# Fitting a nanobody to the threonine transporter RhtB

This site on RhtB, a threonine transporter from Gammaproteobacteria, mixes acidic, basic and hydrophobic side chains. A binder must cover the greasy surfaces while giving nearby charges a partner or access to water.

Target sequence: MTSTTHAIFNGPLELGTRSSLILIALEKRFSLDDLVLLDYALLYSQDFGGPENLHPALPNHIAEIGHRREFLPESLSFFSKRGLISAHIEESGYYYSANQQTLHFVSCLKSEYYRKSWVRLGWLKNNYKYLSEQSFPKFNG

Starting nanobody: QLQLVESGGGLVQAGGSMRLSCAASRNISDLAVGWHRQAPGKQRELVAKIEDDYTKYADSVKGRFTISRDNTKNTVYLQMNSLKVEDTAVYYCAAKLGLFSSPYWGQGTQVTVSS

Computed backbone of the complex, before any changes:
Amino acid sequence: MTSTTHAIFNGPLELGTRSSLILIALEKRFSLDDLVLLDYALLYSQDFGGPENLHPALPNHIAEIGHRREFLPESLSFFSKRGLISAHIEESGYYYSANQQTLHFVSCLKSEYYRKSWVRLGWLKNNYKYLSEQSFPKFNG
Amino acid sequence: QLQLVESGGGLVQAGGSMRLSCAASRNISDLAVGWHRQAPGKQRELVAKIEDDYTKYADSVKGRFTISRDNTKNTVYLQMNSLKVEDTAVYYCAAKLGLFSSPYWGQGTQVTVSS
Repeated sequence: MTSTTHAIFNGPLELGTRSSLILIALEKRFSLDDLVLLDYALLYSQDFGGPENLHPALPNHIAEIGHRREFLPESLSFFSKRGLISAHIEESGYYYSANQQTLHFVSCLKSEYYRKSWVRLGWLKNNYKYLSEQSFPKFNG
Repeated sequence: QLQLVESGGGLVQAGGSMRLSCAASRNISDLAVGWHRQAPGKQRELVAKIEDDYTKYADSVKGRFTISRDNTKNTVYLQMNSLKVEDTAVYYCAAKLGLFSSPYWGQGTQVTVSS
């Protein structure tokens, strides 16, 4: 295992930080449900025809998605309240986007984990539009 | 908040052409936008969609229909060429923010292709 971080990789800080990376890289507004899928696809890109997974594969995809759905709202709220990301109210719910503070924050992330993350983010930027078209596990709550 | 209004539908002879327009009430540059259609007794189906430079078409319209947009006019177009009787349907404009939100829908415009 060559990870430079031993911490719990799906804690609120980690989820919020990866969401910040996704928002910077993809340059779009995304909802909570969008970010749940995009975070999963970033870590387990092989499931979507992408590069080698950033994290070790786990046996329960539904539990992984459920965890993100449960804890990502707190992360997004925390990051939004501190101005690290922007929140937008739309008719269909809350959406999030990067801002200048997001750029400053992610520019400080220099570890090998984040370098590897940027490789997968490049793939995700070119392929995220296909994710809504592919057959893959649906989010059920 | 977001309203979509279709226009340009009507009656056309088979083999003819028609252009549908969808006017949006606000900027649509960051949305996935598209056209769906519903023939009598059938389910609504995707016809064409566009997001940035990515386009997708139903197999039944490939090579005959072209989706485009003008972000300065907040408008999406569907150019329909070589029309067939089976293209007869109500055509709906749709727009999505993000990947999984419910689309915003227009009220639809009727296209009728006569033989």

All structures and binding changes here come from computation, not laboratory measurement. Residues are numbered sequentially along each chain, not by an antibody scheme. Each round makes replacements in the reference, the best design so far.

## Round 1: D30Q and L97Y

What happens with glutamine in the binder's CDR1 loop and tyrosine in CDR3?

Result: Predicted binding is about the same, so the reference stays. Q30 gives up a salt bridge to target R29. Y97 keeps leucine's packing against target R29, E90 and Y95, trading a backbone hydrogen bond to Y95 for a hydrogen bond to E90. Gains and losses may cancel.

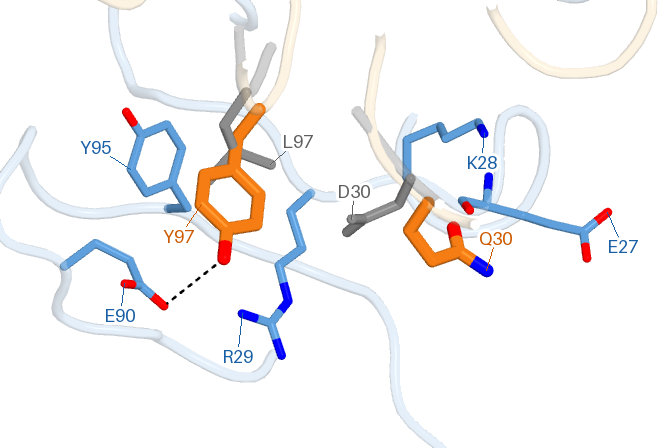
L97Y and D30Q, with old side chains gray and new ones orange, beside target R29, E90 and Y95 in blue. The close-ups each come from a single predicted structure, whose polar contacts are dashed; the text follows the consensus of the predictions, so the two can differ.

## Round 2: Y54L and K56N

How do leucine and asparagine fare in CDR2?

Result: Predicted binding is weaker. In the reference, Y54 rests against target K129 and Y130 and hydrogen-bonds to E133, which also pairs with binder K56. The variant has no reliable pose, but removing both hydroxyl and charge plausibly loosens the hold on E133.

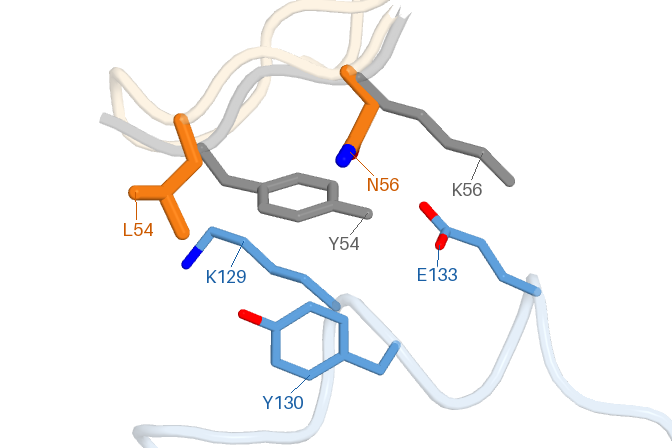
Y54L and K56N, overlaid on the reference pose, near target K129, Y130 and E133.

## Round 3: Y54R and G98F

What if CDR2 takes an arginine and CDR3 a phenylalanine?

Result: The pair weakens predicted binding. Arginine removes the ring lying against target K129 and Y130, while phenylalanine adds bulk where G98 grazes target R29, F30, D34 and Y95. Crowding is possible, though the new pose is uncertain.

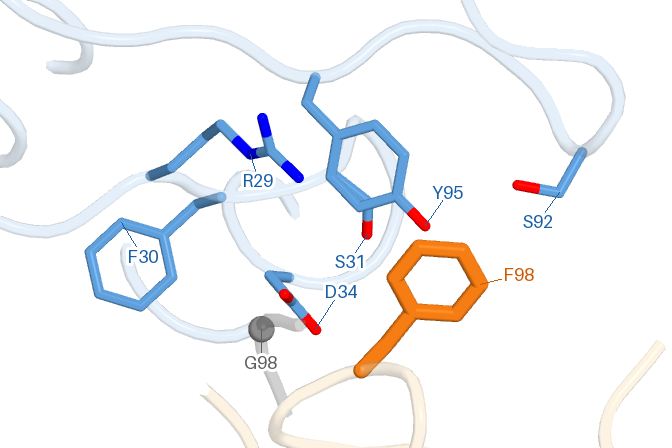
G98F beside target R29, F30, D34 and Y95.

## Round 4: G98F and L99F

What do adjacent phenylalanines do in CDR3?

Result: Binding is predicted to be weaker. The reference's L99 nestles among target F30, D34, L38 and Y128, a largely hydrophobic patch suited to leucine. Two rings may overfill this region, but no dependable pose confirms it.

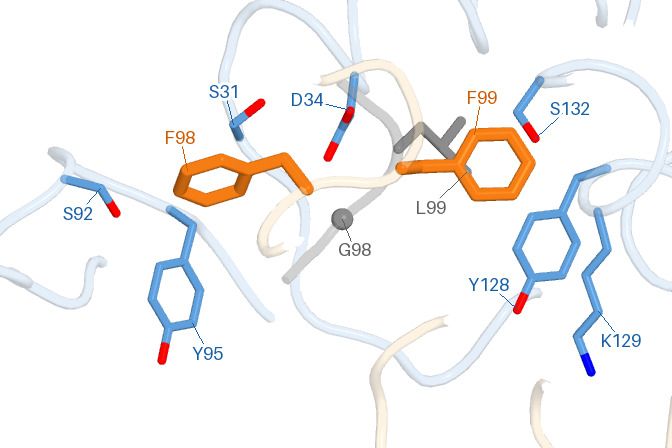
L99F and G98F near target D34, Y95 and Y128.

## Round 5: Y54N and F100Y

How does shrinking a CDR2 residue combine with adding a CDR3 hydroxyl?

Result: Predicted binding weakens. Asparagine probably cannot reproduce Y54's packing, and tyrosine brings a polar group where F100 meets target D33, D34, L37, S132 and F139. The variant cannot be placed confidently, and either replacement could be responsible.

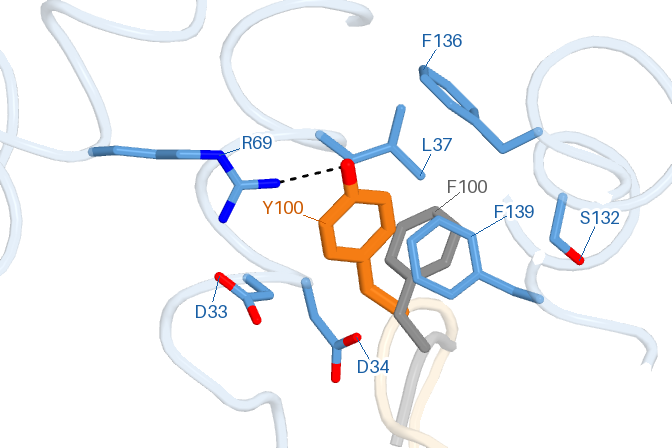
F100Y among target D33, D34, L37, S132 and F139.

## Round 6: E51D and G98V

What follows from a shorter CDR2 acid and a CDR3 valine?

Result: Weaker binding is predicted. Binder E51 originally hydrogen-bonds to target Y128 and leans on K129; the variant's contacts are uncertain. Branched valine may need more room than glycine or restrict the loop's backbone.

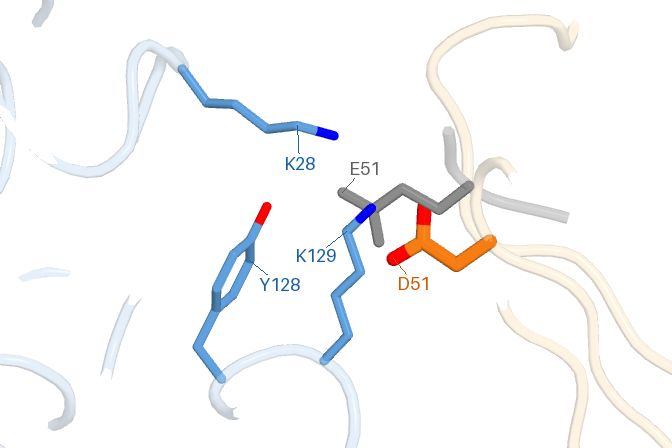
E51D beside target K28, Y128 and K129.

## Round 7: E51D and S101G

What if that aspartate comes with a CDR3 glycine instead?

Result: Predicted binding is much stronger, and both replacements enter the reference. D51 exchanges the hydrogen bond to target Y128 for salt bridges to K28 and K129, plus a backbone hydrogen bond to K129. Binder position 101 only skims target Y95 before and after.

The shorter acid seems well placed between the lysines, although glycine could also help by relaxing CDR3. In hindsight, G98V is the likelier liability in round 6.

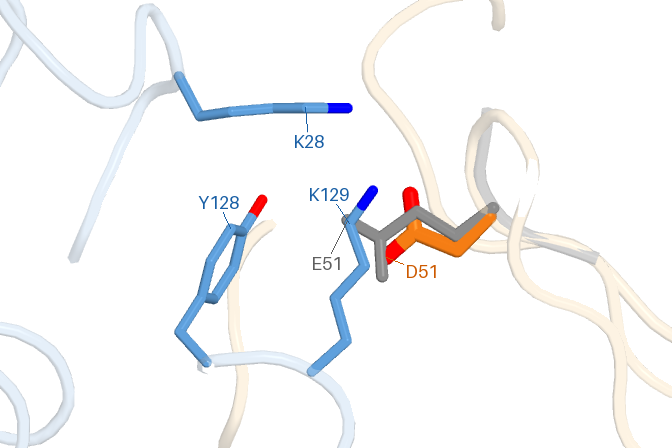
E51D with target K28, Y128 and K129.

## Round 8: K49R and G98W

How does the design respond to arginine in CDR2 and tryptophan in CDR3?

Result: Predicted binding becomes far weaker. Arginine keeps the charge with which K49 pairs with target E133, whereas tryptophan is a drastic change from glycine. No reliable pose emerges, but the earlier G98 variants also suggest limited room.

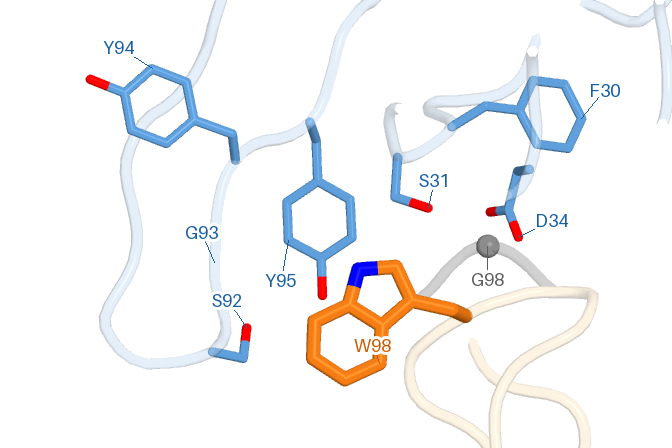
G98W near target F30, D34, S92 and Y95.

## Round 9: D52Y and Y54N

What comes of relocating a tyrosine within CDR2?

Result: The variant has weaker predicted binding. Y52 contacts target L26, K28, K125 and Y128 but forfeits aspartate's salt bridges to K28 and K129. N54 loses the hydrogen bond to target E133, and binder K56 loses its bridge there too. The new packing apparently cannot repay these polar losses.

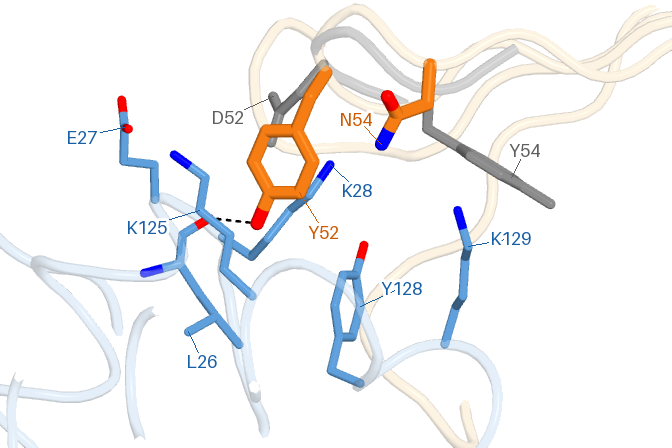
D52Y and Y54N near target L26, K28, Y128 and K129, with the old binder overlaid on the new pose.

## Round 10: D30S and D51N

What happens when acids in CDR1 and CDR2 turn neutral?

Result: Much weaker binding is predicted. D30 had paired with target R29, and D51 with target K28 and K129. The pose is unresolved, but since round 1 tolerated a neutral residue 30, the charge at 51 looks more important.

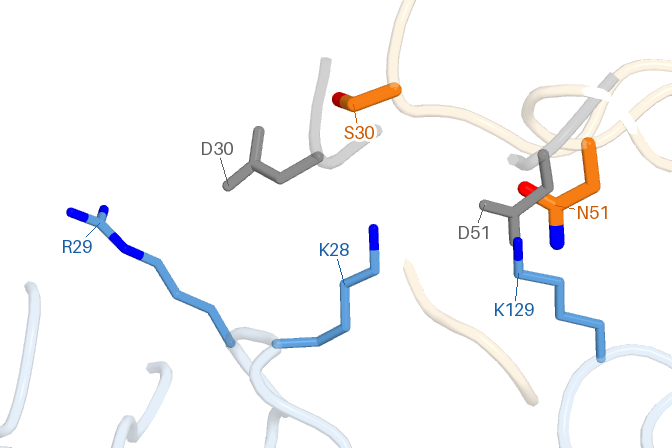
D51N and D30S beside target K28, R29 and K129.

## Round 11: K56V and L97D

How do a CDR2 valine and a CDR3 aspartate fare?

Result: Predicted binding is far weaker. Valine cannot keep K56's salt bridge to target E133, and aspartate puts a charge where L97 lay against target R29, E90 and Y95. Repulsion from E90 is plausible, though there is no trustworthy pose.

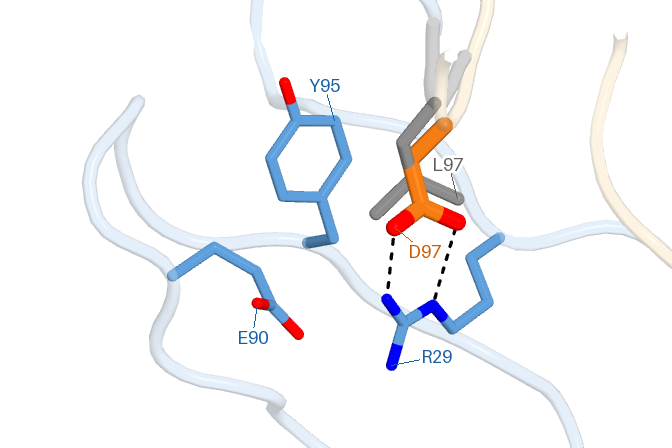
L97D beside target R29, E90 and Y95.

## Round 12: S29I and F100L

What do aliphatic side chains do at these CDR1 and CDR3 positions?

Result: Predicted binding is essentially unchanged, and neither replacement is kept. Binder residue 29 still only brushes target K28. L100 retains packing against target D33 and L37 and the backbone hydrogen bond to D34, suggesting that a ring is dispensable.

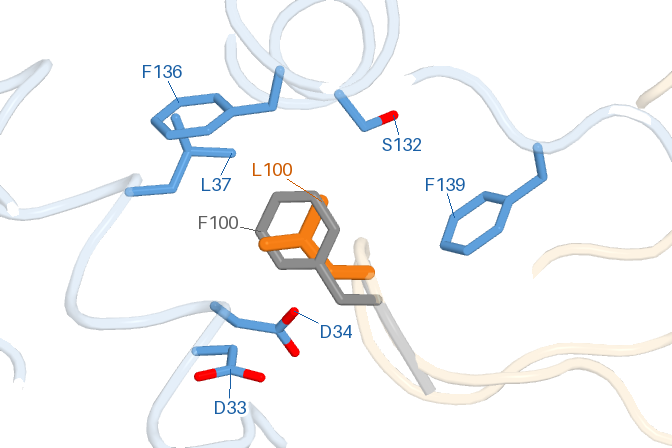
F100L among target D33, D34, L37 and S132.

## Round 13: K56N and L97D

What if the CDR3 aspartate is paired with a polar residue at 56?

Result: Again, predicted binding is much weaker. Like valine, asparagine offers target E133 no positive charge, and L97's hydrophobic surface is again gone. The pose is uncertain, and the two effects remain unseparated.

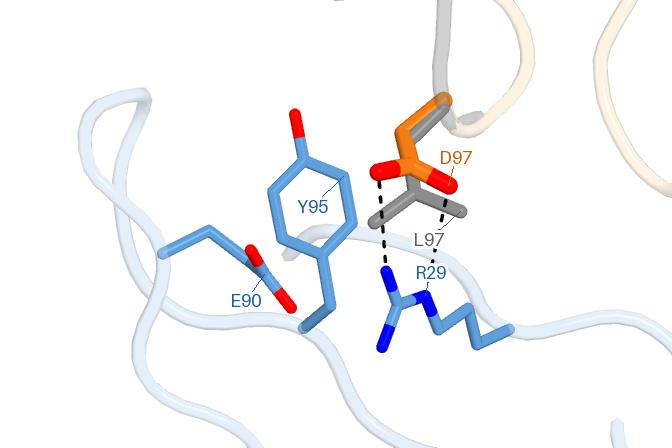
L97D near target R29, E90 and Y95.

## Round 14: D30W and S102H

How do tryptophan in CDR1 and histidine in CDR3 affect the design?

Result: They make predicted binding far weaker. W30 lies against target R29 in place of the salt bridge, and binder L97 loses its packing there. H102 makes no lasting contact where serine grazed target S92. Tryptophan's bulk may disturb the fit around R29.

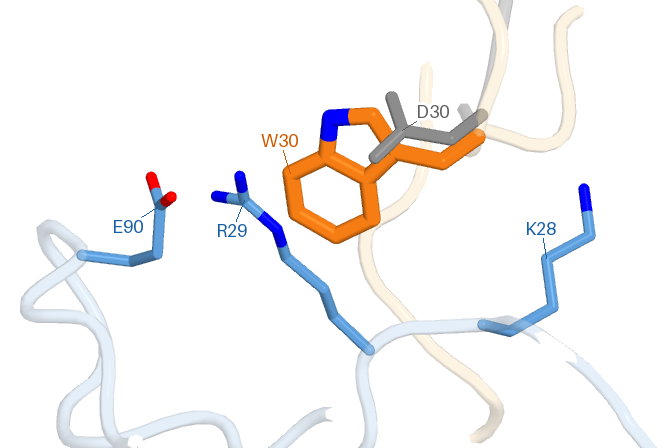
D30W beside target K28, R29 and E90.

## Round 15: L31F and F100L

What happens when CDR1 gains a ring and CDR3 gives one up?

Result: Predicted binding is stronger, and both replacements join the reference. F31 lightly touches target R29, whereas L31 had no stable contact. L100 sits against target D33, L37 and S132, and binder Y104 gains hydrogen bonds to target E90 and the E91 backbone. Round 12 hints that F31 matters, perhaps by positioning the loops, but its own contact explains little.

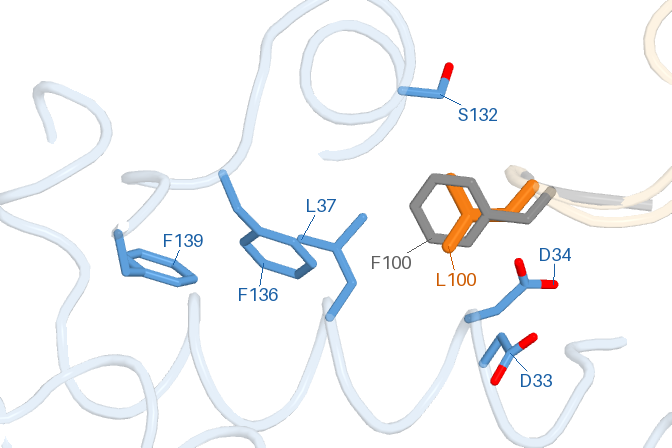
F100L with target D33, D34, L37 and S132.

## Round 16: L97W and Y104R

What do tryptophan and arginine bring to CDR3?

Result: Binding is predicted to be much weaker. W97 keeps leucine's packing partners but loses the backbone hydrogen bond to target Y95. R104 swaps tyrosine's hydrogen bonds and packing for a salt bridge to target E91, which apparently does not compensate.

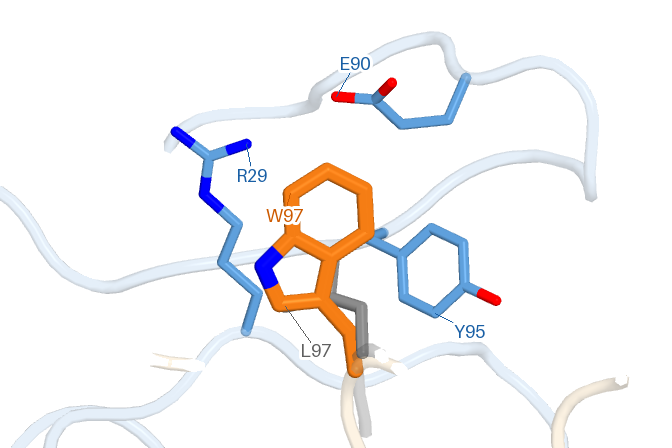
L97W beside target R29, E90 and Y95.

## Round 17: D30Y and Y104K

How does a CDR1 tyrosine combine with a CDR3 lysine?

Result: Predicted binding is weaker. Y30 replaces the salt bridge to target R29 with a hydrogen bond and packing, while binder L97 loses its packing there. K104 pairs with target E91 but lacks tyrosine's hydrogen bonds. Either exchange could be costly.

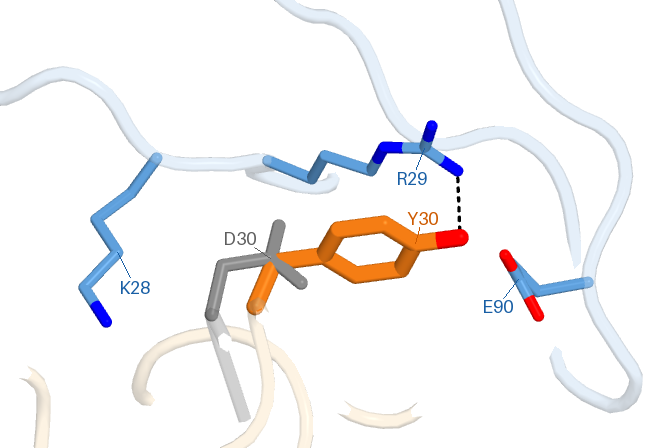
D30Y near target K28, R29 and E90.

## The design with L31F, E51D, F100L and S101G

The round 15 design is the best overall. Its predicted binding is much stronger than the starting nanobody's, with moderate confidence in the modelled interface.

Final sequence: QLQLVESGGGLVQAGGSMRLSCAASRNISDFAVGWHRQAPGKQRELVAKIDDDYTKYADSVKGRFTISRDNTKNTVYLQMNSLKVEDTAVYYCAAKLGLLGSPYWGQGTQVTVSS

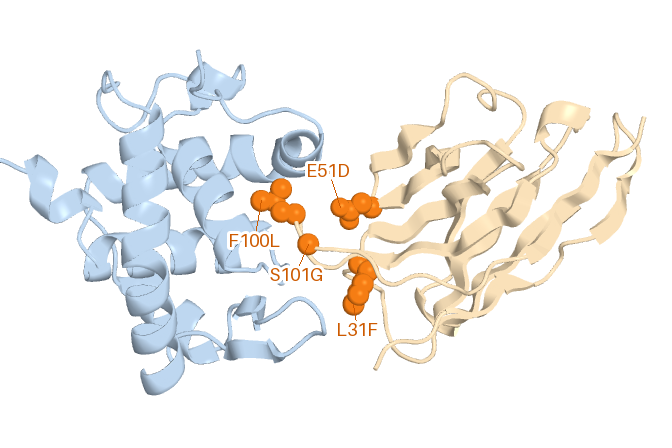
The final complex, with the target pale blue, the binder pale orange and the changed side chains as orange spheres.

## What this target wants

Because replacements came in pairs, preferences at single positions are inferences. In CDR2, the predictions favor complementary charges: aspartates at 51 and 52 facing target K28 and K129, and lysines at 49 and 56, with Y54, around target E133. In CDR1, they favor F31, with D30 pairing with target R29, although glutamine appears tolerable at 30.

In CDR3, they favor leucines at 97, 99 and 100, which cover target Y95, F30, L38 and L37 and make backbone hydrogen bonds to Y95 and D34. Glycines at 98 and 101 accompany them, and Y104 engages target E90 and E91.

The predictions argue against enlarging G98, neutralizing CDR2's charges, removing Y54, or placing large rings at 30, aspartate or tryptophan at 97, or a positive charge at 104.